Target, a type II toxin-antitoxin system RelE/ParE family toxin from Methylobacterium (possibly a single domain of it): MRLRYTPEAADELERILNGISETSPSGGRRVLARIQAATDRLLDQPRSGPPTDLRPMRRTLARPYLIFYTLTEDEVVVVGIRHGARDPATMPDAPSDAP

Starting antibody Fv, heavy and light variable domains: VH: EVQLVQSGAEVKKPGASVKVSCKASGYTFTDFAMYWVRQAPGQGLEWIGEIGPKSGATNFNEKFKSRATLTVDTSTSTAYLELSSLRSEDTAVYYCARGFFGGYWGQGTLVTVSS VL: DIQMTQSPSSLSASVGDRVTITCKASQNIGKLLAWFQQKPGKAPKGLIRSIIYQQSGVPSRFSGSGSGTDFTLTISSLQPEDFATYYCQQISATPFTFGQGTKVEIK

Modelled complex:
């Protein structure tokens, strides 16, 4: 299994890390490490994240963030990353779809 | 599309200062940090420092800390590197790069320091 | 400062060859390492962000591996457009140092 980010998810990850790093450079690195650990677990157990209301999208936790992803035959595709304190109802029904 | 467009080549004498600009477009300028990197002719890459555009907070390679100033102008989406007390060893191509991972780079600015 | 040592300094290979470039950190950096490609007269281009995250638009023949201090960039089937200098960069602690580079030449 390979890990891939959609362009929108990659921009969101970078925006999150830059925002944290402006006030806490070590905090940005810690958040990156948590997200990597979560995606490593997905590469090992791709179906471990529960489904969302929008099939086939799934989610997993990298506290305090939620990672939204889909599966292909050979890829885990991260399609969105959101802070867990955000109201899920204000998120789009699906993050941007990309191959 | 994300673009970083840098100012043109500079020729300076030892002891002078240079200010390189990096104008960003195609994204929300204040959402991403700006890195500065240089490359002396025939040499590898050297990280100079970074600036957070919202706070103005900076981090520097200690080698440059006393001579380098990083600033931004958010109204023009432009980042600046100023390097003072120039030496011949400062002859290099200077790059700006967006973000934590350096995913987008400016075209480079050649700064030549010679008597 | 964290020292990054690449090997080899240069190599020659044929189209279709498997190429391996290594990068060693002077201390444990976890997986906080990126790989860049630079062609003559051009700015560096990101290939792999933080070892396991391949940048969009990068060919699948490029892959990174490693954790801790020892890291590898692999090109599974070298193409003519892959001749360049390759750099690793650690992003664990400032200053975010680069390796000295590995020049890949196509026979």
């Amino acid at each position: 299994m390979r890990l891939r980010y959609t362009p929108e998810a990659a921009d969101e990850l970078e925006r999150i890390l830059n925002g944290i790093s402006e006030t806490s450079p070590s905090g940005g690195r810690r958040v990156l490490a948590r997200i990597q650990a979560a995606t490593d677990r997905l590469l090992d157990q791709p179906r471990s994240g529960p489904p969302t209301d929008l099939r086939p999208m799934r989610r997993t936790l990298a506290r305090p963030y939620l990672i939204f992803y889909t599966l292909t035959e050979d890829e885990v595709v991260v399609v969105g990353i959101r802070h867990g304190a955000r109201d899920p109802a204000t998120m789009p029904d699906a993050p941007s779809d990309a191959p | 599309e994300v673009q970083l467009v840098q100012s043109g080549a500079e020729v300076k004498k030892p002891g002078a200062s240079v200010k390189v600009s990096c104008k960003a477009s195609g994204y929300t300028f204040t959402d991403f940090a700006m890195y500065w990197v240089r490359q002396a002719p025939g040499q590898g890459l050297e990280w100079i420092g970074e600036i957070g555009p919202k706070s103005g907070a900076t981090n520097f390679n200690e080698k440059f800390k006393s001579r380098a100033t990083l600033t931004v102008d958010t109204s023009t989406s432009t980042a600046y590197l100023e390097l003072s007390s120039l030496r011949s060893e400062d002859t290099a191509v200077y790059y700006c790069a967006r973000g934590f991972f350096g995913g987008y780079w400016g075209q480079g600015t050649l700064v030549t320091v010679s008597s | 400062d964290i020292q990054m040592t690449q090997s080899p300094s240069s190599l020659s290979a044929s189209v279709g060859d498997r190429v391996t470039i290594t990068c060693k950190a002077s201390q444990n950096i976890g997986k906080l390492l990126a790989w860049f490609q630079q062609k003559p007269g051009k700015a560096p281009k990101g290939l792999i962000r933080s070892i396991i995250y391949q940048q969009s638009g990068v060919p699948s023949r490029f892959s990174g591996s490693g954790s801790g201090t020892d890291f590898t960039l692999t090109i599974s089937s070298l193409q003519p457009e892959d001749f360049a200098t390759y750099y690793c960069q650690q992003i664990s602690a400032t200053p975010f140092t680069f390796g000295q580079g590995t020049k890949v030449e196509i026979k």

The site comprised a helical face of the target and an adjoining strand containing Tyr5. In the starting design, heavy Phe100 and Phe101 in CDR-H3 rested against target Leu17 and Leu32, while the light chain reached target Tyr5, Arg29, Gln36 and Asp40. Antibody residues are labelled heavy or light and numbered sequentially along each chain; all other residues belong to the target. Every structure and binding effect described here was computed, not measured.

## Trial 1

On this prediction, light G30I and Q54P together would make binding much stronger than in the starting design. Neither position, in CDR-L1 and CDR-L2 respectively, held a steady target contact before or after. Elsewhere, heavy Ser55 came to rest against target Glu22, and the backbone of light Ile91 gained a hydrogen bond to target Arg29. Isoleucine and proline both restrict the backbone and may have steadied the loops, but local contacts did not explain the gain. Both edits were carried forward.

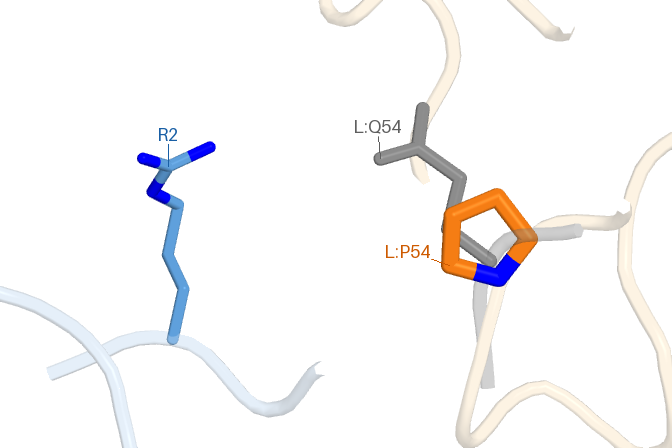
Light Q54P near target Arg2, with the old side chain gray, the new one orange and target residues blue. Here and below, any dashes link polar atoms that lie close in one sampled model; the discussion ignores those that don't recur across predictions.

## Trial 2

In the variant with light I52G, Y53M and S92L, the modelled interaction was strengthened relative to the best design so far. In CDR-L2, light Ile52 had packed against target Leu3 and Gln36; glycine instead formed a backbone-to-backbone hydrogen bond with Tyr5. Removing the side chain may have let the loop approach the strand. The flexible light Met53 kept the tyrosine's contacts with target Tyr5 and Leu13 and added Ala10. Light position 92 only grazed Arg29 in either form. All three edits were kept, although heavy Arg98 lost its salt bridges to target Asp11 and Glu14.

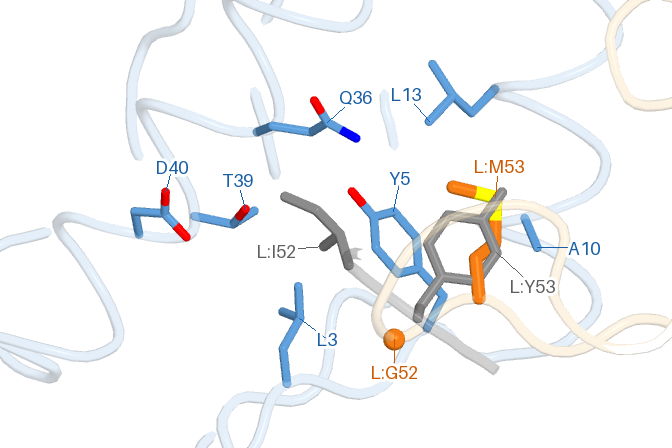
Light Y53M and I52G among target Leu3, Tyr5, Ala10, Leu13 and Gln36.

## Trial 3

Heavy D31S and light F96L, placed in the best design so far, shifted predicted binding favorably. In CDR-H1, heavy Asp31 gave up a salt bridge to target Arg15, and the serine merely brushed Asn18 and Glu22. Light position 96, in CDR-L3, stayed against target Arg29, which gained a salt bridge to heavy Glu50. The smaller leucine may have made room for that pairing, though its effect was not isolated. Light Ile30 also settled against target Gln36 and Ala37. Both edits were retained.

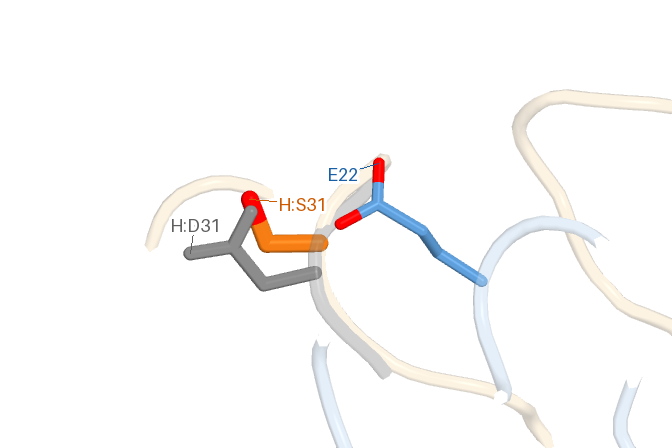
Heavy D31S near target Glu22, with the old binder laid onto the new pose.

## Trial 4

Heavy G99D with light G52R greatly weakened predicted binding. Heavy position 99 remained at the margin of target Asn18. Light Arg52 lost the glycine's hydrogen bond to Tyr5 and found no steady replacement, suggesting that a long side chain fitted poorly beside the strand. Neither edit was kept.

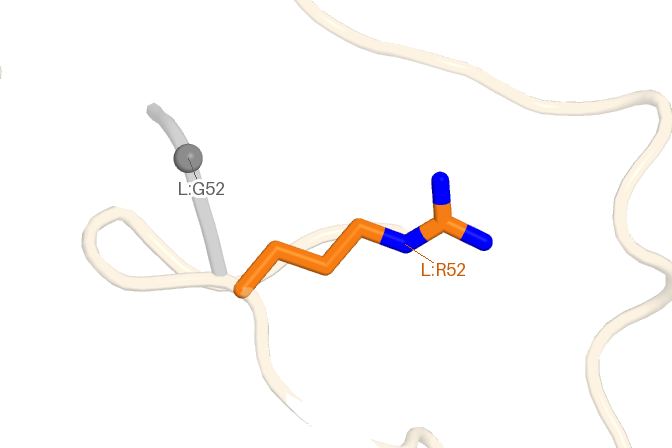
Light G52R, with the old binder laid onto the new pose and no target residue close enough to be drawn.

## Trial 5

By this prediction, heavy F101L and light I30T would make binding far weaker. Heavy Phe101 had packed against target Glu14, Leu17 and Leu32, which leucine scarcely reached. Light Ile30 had covered Ala33, Gln36 and Ala37, whereas threonine only skimmed Gln36. Both edits removed nonpolar surface from the interface, a plausible cause of the loss, and both were discarded.

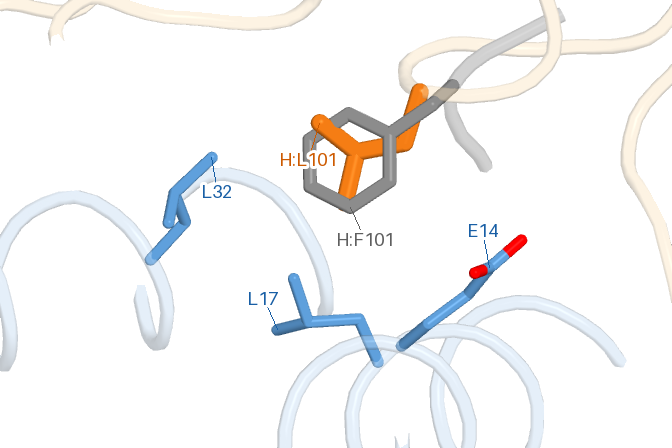
Heavy F101L beside target Glu14, Leu17 and Leu32.

## Trial 6

In the heavy A33Y and A57V variant, the computed interaction was sharply weakened. Heavy Tyr33 packed against target Ser21, which alanine had hardly touched, and heavy Val57 remained peripheral near Thr23. Light Ile30, however, lost its hold on Ala33, Gln36 and Ala37. Extra bulk on the heavy side may have disturbed the seating of the light chain. The edits were dropped.

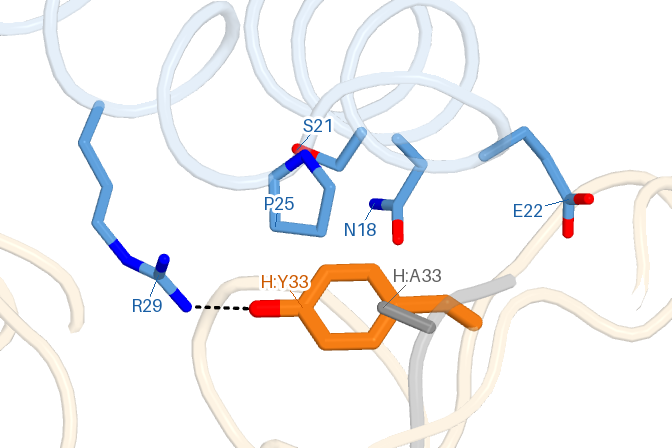
Heavy A33Y near target Asn18, Ser21, Glu22, Pro25 and Arg29.

## Trial 7

Heavy F101L and light R49E, introduced into the best design so far, shifted modelled binding very unfavorably. Light Arg49, a framework residue, had lain against target Ala10 and formed salt bridges with Asp11 and Glu14. Glutamate removed these and put a like charge near Glu14, probably a repulsive one. Heavy Leu101 packed only against Glu14, giving up target Leu17 and Leu32. Neither edit was retained.

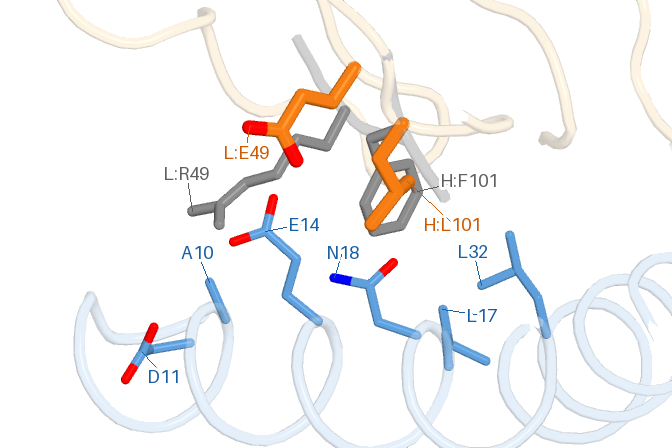
Heavy F101L and light R49E facing target Asp11, Glu14, Leu17 and Leu32.

## Trial 8

Heavy G52A with light L32P and R49Q markedly weakened predicted binding. Heavy Ala52, in CDR-H2, packed against target Glu22, which glycine had only grazed. Light Pro32 kept the leucine's contacts with target Leu32 and Ala33 but lost Gln36. Neutral light Gln49 made no steady contact, so both salt bridges disappeared. These light-chain losses may have outweighed the added packing, and the set was rejected.

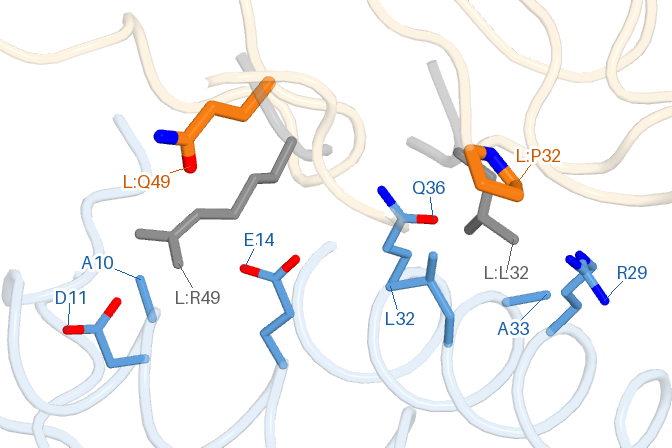
Light L32P and R49Q near target Asp11, Glu14, Leu32, Ala33 and Gln36.

## Trial 9

On this prediction, heavy S55T with light R49N and M53L would make binding much weaker. Heavy Thr55 stayed against target Thr23 but lacked the serine's hydrogen bond to its backbone. Light Asn49, short and uncharged, held neither acidic partner. Branched light Leu53 kept Tyr5 but lost Ala10 and Leu13, perhaps for want of methionine's reach. Each edit cost contacts, and none was kept.

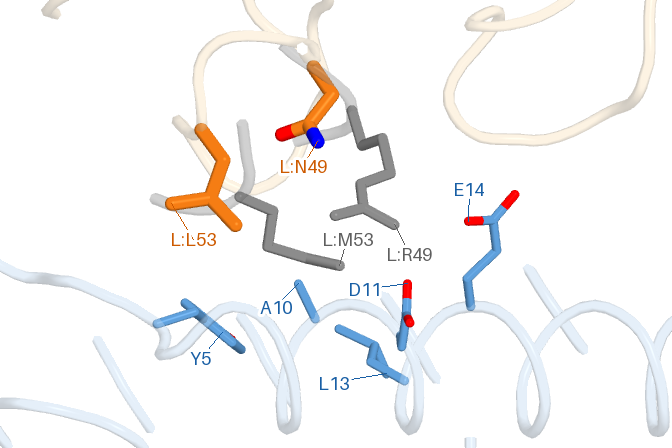
Light M53L and R49N beside target Tyr5, Ala10, Asp11, Leu13 and Glu14.

## Trial 10

In the heavy E50R and F101Y variant, the predicted interaction was severely weakened. No reliable pose emerged, so new contacts could not be assigned. Heavy Glu50 had packed against target Pro25 and paired with Arg29, which an arginine would be expected to repel. Tyrosine would add a hydroxyl where heavy Phe101 had met two target leucines. Either could have been responsible, and both were discarded.

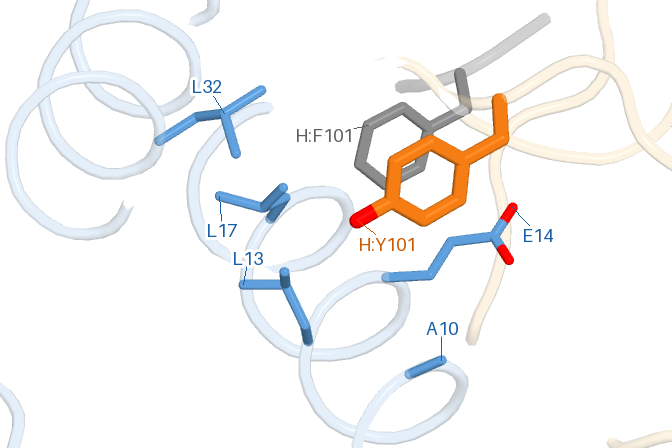
Heavy F101Y with target Ala10, Leu13, Glu14, Leu17 and Leu32.

## Trial 11

Heavy F100Y and light R49K, added to the best design so far, moved computed binding in a strongly unfavorable direction. Heavy Tyr100 gained hydrogen bonds to target Ser21 and the backbone of Pro25, Gly28 and Arg29, but lost the phenylalanine's packing on Leu32 and backbone bond to Asn18. Light Lys49 bridged only Glu14, suggesting that charge alone could not replace arginine's broad guanidinium group. The new hydrogen bonds apparently did not compensate, and the edits were dropped.

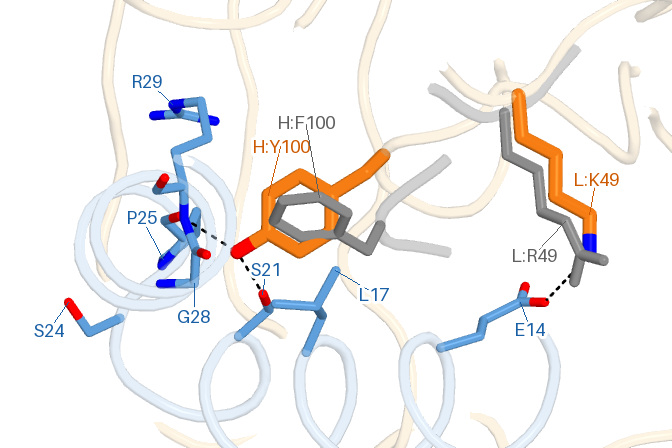
Heavy F100Y and light R49K among target Glu14, Leu17, Ser21, Pro25, Gly28 and Arg29.

## Trial 12

Light G52W, I91V and T94Q greatly weakened modelled binding. Bulky light Trp52 lost the hydrogen bond to target Tyr5 and made no steady contact. In CDR-L3, the shorter light Val91 no longer reached target Leu32, and light position 94 traded a glancing contact with Arg29 for one with Pro25. Lost strand pairing and thinner packing may both have contributed. None of the edits was kept.

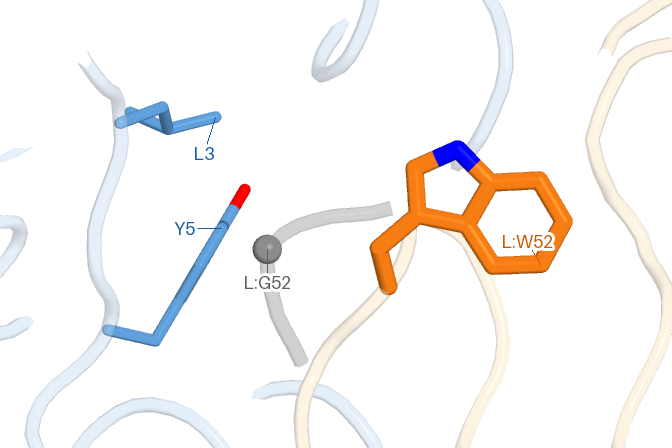
Light G52W near target Leu3 and Tyr5.

## Trial 13

According to this prediction, heavy S31K and G52N would make binding far weaker. Both replaced marginal contacts with closer ones: heavy Lys31 lay against target Arg15, while heavy Asn52 hydrogen-bonded to the backbone of Asn18 and packed against Glu22. Lysine beside arginine could have been unfavorable, but the contacts did not clearly explain so large a loss. Both edits were rejected.

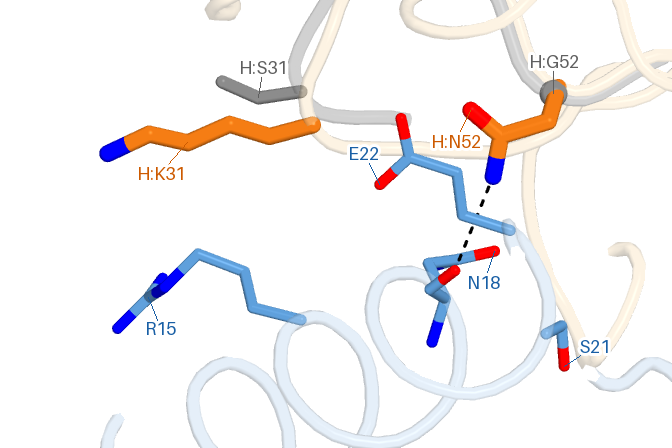
Heavy G52N and S31K near target Arg15, Asn18, Ser21 and Glu22, with the old binder laid onto the new pose.

## Trial 14

In the variant with heavy G52Y and light L32Y and S50V, the computed interaction was much weakened. Heavy Tyr52 pressed against target Asn18, Ser21 and Glu22. Light Tyr32 bonded to the backbone of Arg29 and Ala33 but gave up packing on Ala33 and Gln36, and light Val50 lacked the serine's hydrogen bond to Gln36. The pose shifted, perhaps to accommodate the two rings, and heavy Glu50 lost its salt bridge to Arg29. The set was discarded.

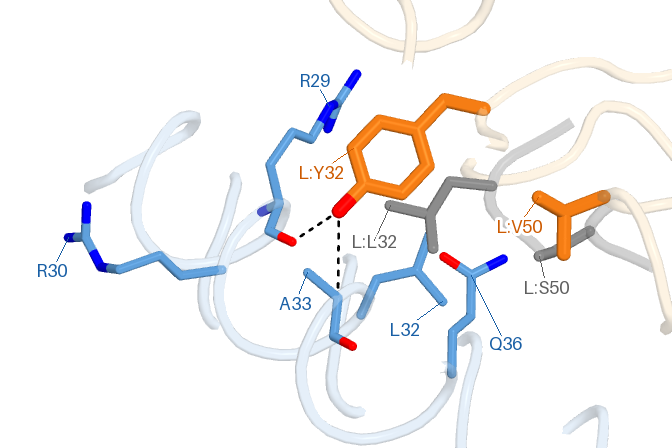
Light L32Y and S50V beside target Arg29, Leu32, Ala33 and Gln36.

## Trial 15

Heavy G99L with light K31H and S50Y, placed in the best design so far, shifted predicted binding very unfavorably. Heavy Leu99 only brushed target Pro25 and Arg29. Light His31 replaced the lysine's salt bridge to Asp40 with a hydrogen bond and lost Leu3. Light Tyr50 exchanged the hydrogen bond to Gln36 for packing on target Leu32. The original polar pairings probably suited this helix better, and no edit was retained.

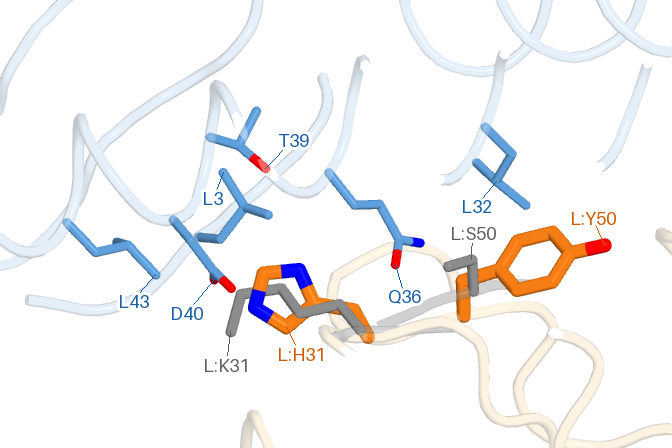
Light K31H and S50Y near target Leu3, Leu32, Gln36 and Asp40.

## Trial 16

Light G52A and L96Y weakened predicted binding. Light Ala52 packed against target Leu3 and Tyr5 but lost the backbone hydrogen bond, suggesting that even a methyl group hindered it. Light Tyr96 stayed against Arg29 and added a hydrogen bond to it, while heavy Glu50 lost its salt bridge there, possibly through competition. Neither edit was kept.

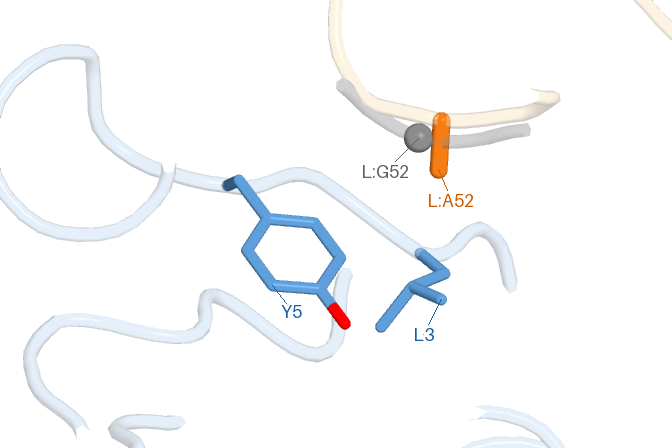
Light G52A beside target Leu3 and Tyr5.

## Trial 17

On this prediction, heavy F100I and light G52N would make binding much weaker. Heavy Ile100 kept most of the phenylalanine's contacts but packed against target Asn18 in place of Leu32, perhaps lacking the ring's reach. Light Asn52 rested against Tyr5 without the backbone hydrogen bond. Both edits were dropped.

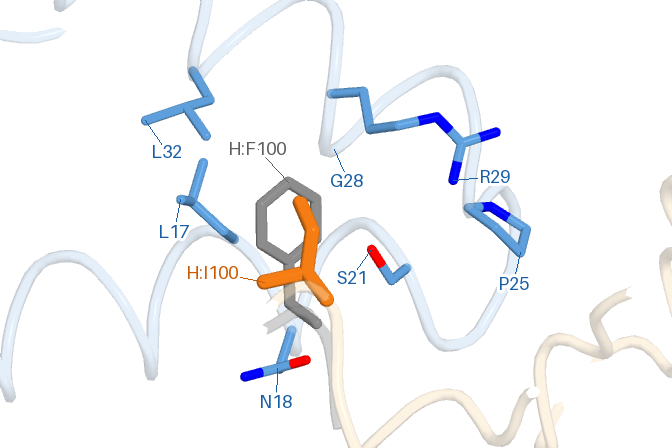
Heavy F100I among target Leu17, Asn18, Gly28, Arg29 and Leu32.

## Final design

The best design overall came from trial 3 and carried heavy D31S with light G30I, I52G, Y53M, Q54P, S92L and F96L. Its interface was modelled confidently, and it was predicted to bind far more strongly than the starting design.

Final sequence: VH: EVQLVQSGAEVKKPGASVKVSCKASGYTFTSFAMYWVRQAPGQGLEWIGEIGPKSGATNFNEKFKSRATLTVDTSTSTAYLELSSLRSEDTAVYYCARGFFGGYWGQGTLVTVSS VL: DIQMTQSPSSLSASVGDRVTITCKASQNIIKLLAWFQQKPGKAPKGLIRSIGMPQSGVPSRFSGSGSGTDFTLTISSLQPEDFATYYCQQILATPLTFGQGTKVEIK

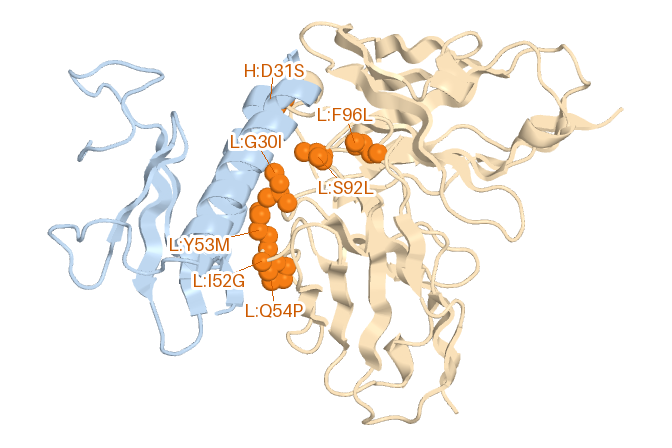
The final complex, with the target pale blue, the binder pale orange and side chains that differ from the start as orange spheres.

Because edits always came in groups, preferences at single positions remain inferences. The predictions favored a nonpolar center, with phenylalanines at heavy 100 and 101 and aliphatic side chains at light 32 and 91 covering the patch formed by target Leu17 and Leu32. Light Ile30 extended this packing toward Ala33 and Ala37. At the strand, they favored glycine at light 52, whose backbone bonded to target Tyr5, and a flexible methionine at light 53 reaching Ala10 and Leu13.

Around the center, the predictions favored complementary charges: light Arg49 for target Asp11 and Glu14, light Lys31 for Asp40, heavy Glu50 for Arg29 and heavy Lys54 for Glu22. Serines at light 50 and heavy 55 supplied hydrogen bonds to Gln36 and the Thr23 backbone. They disfavored variants that reversed or removed these charges, shrank or hydroxylated the central phenylalanines, put a side chain at light 52, or enlarged heavy 33, 52 or 99, even when new contacts appeared.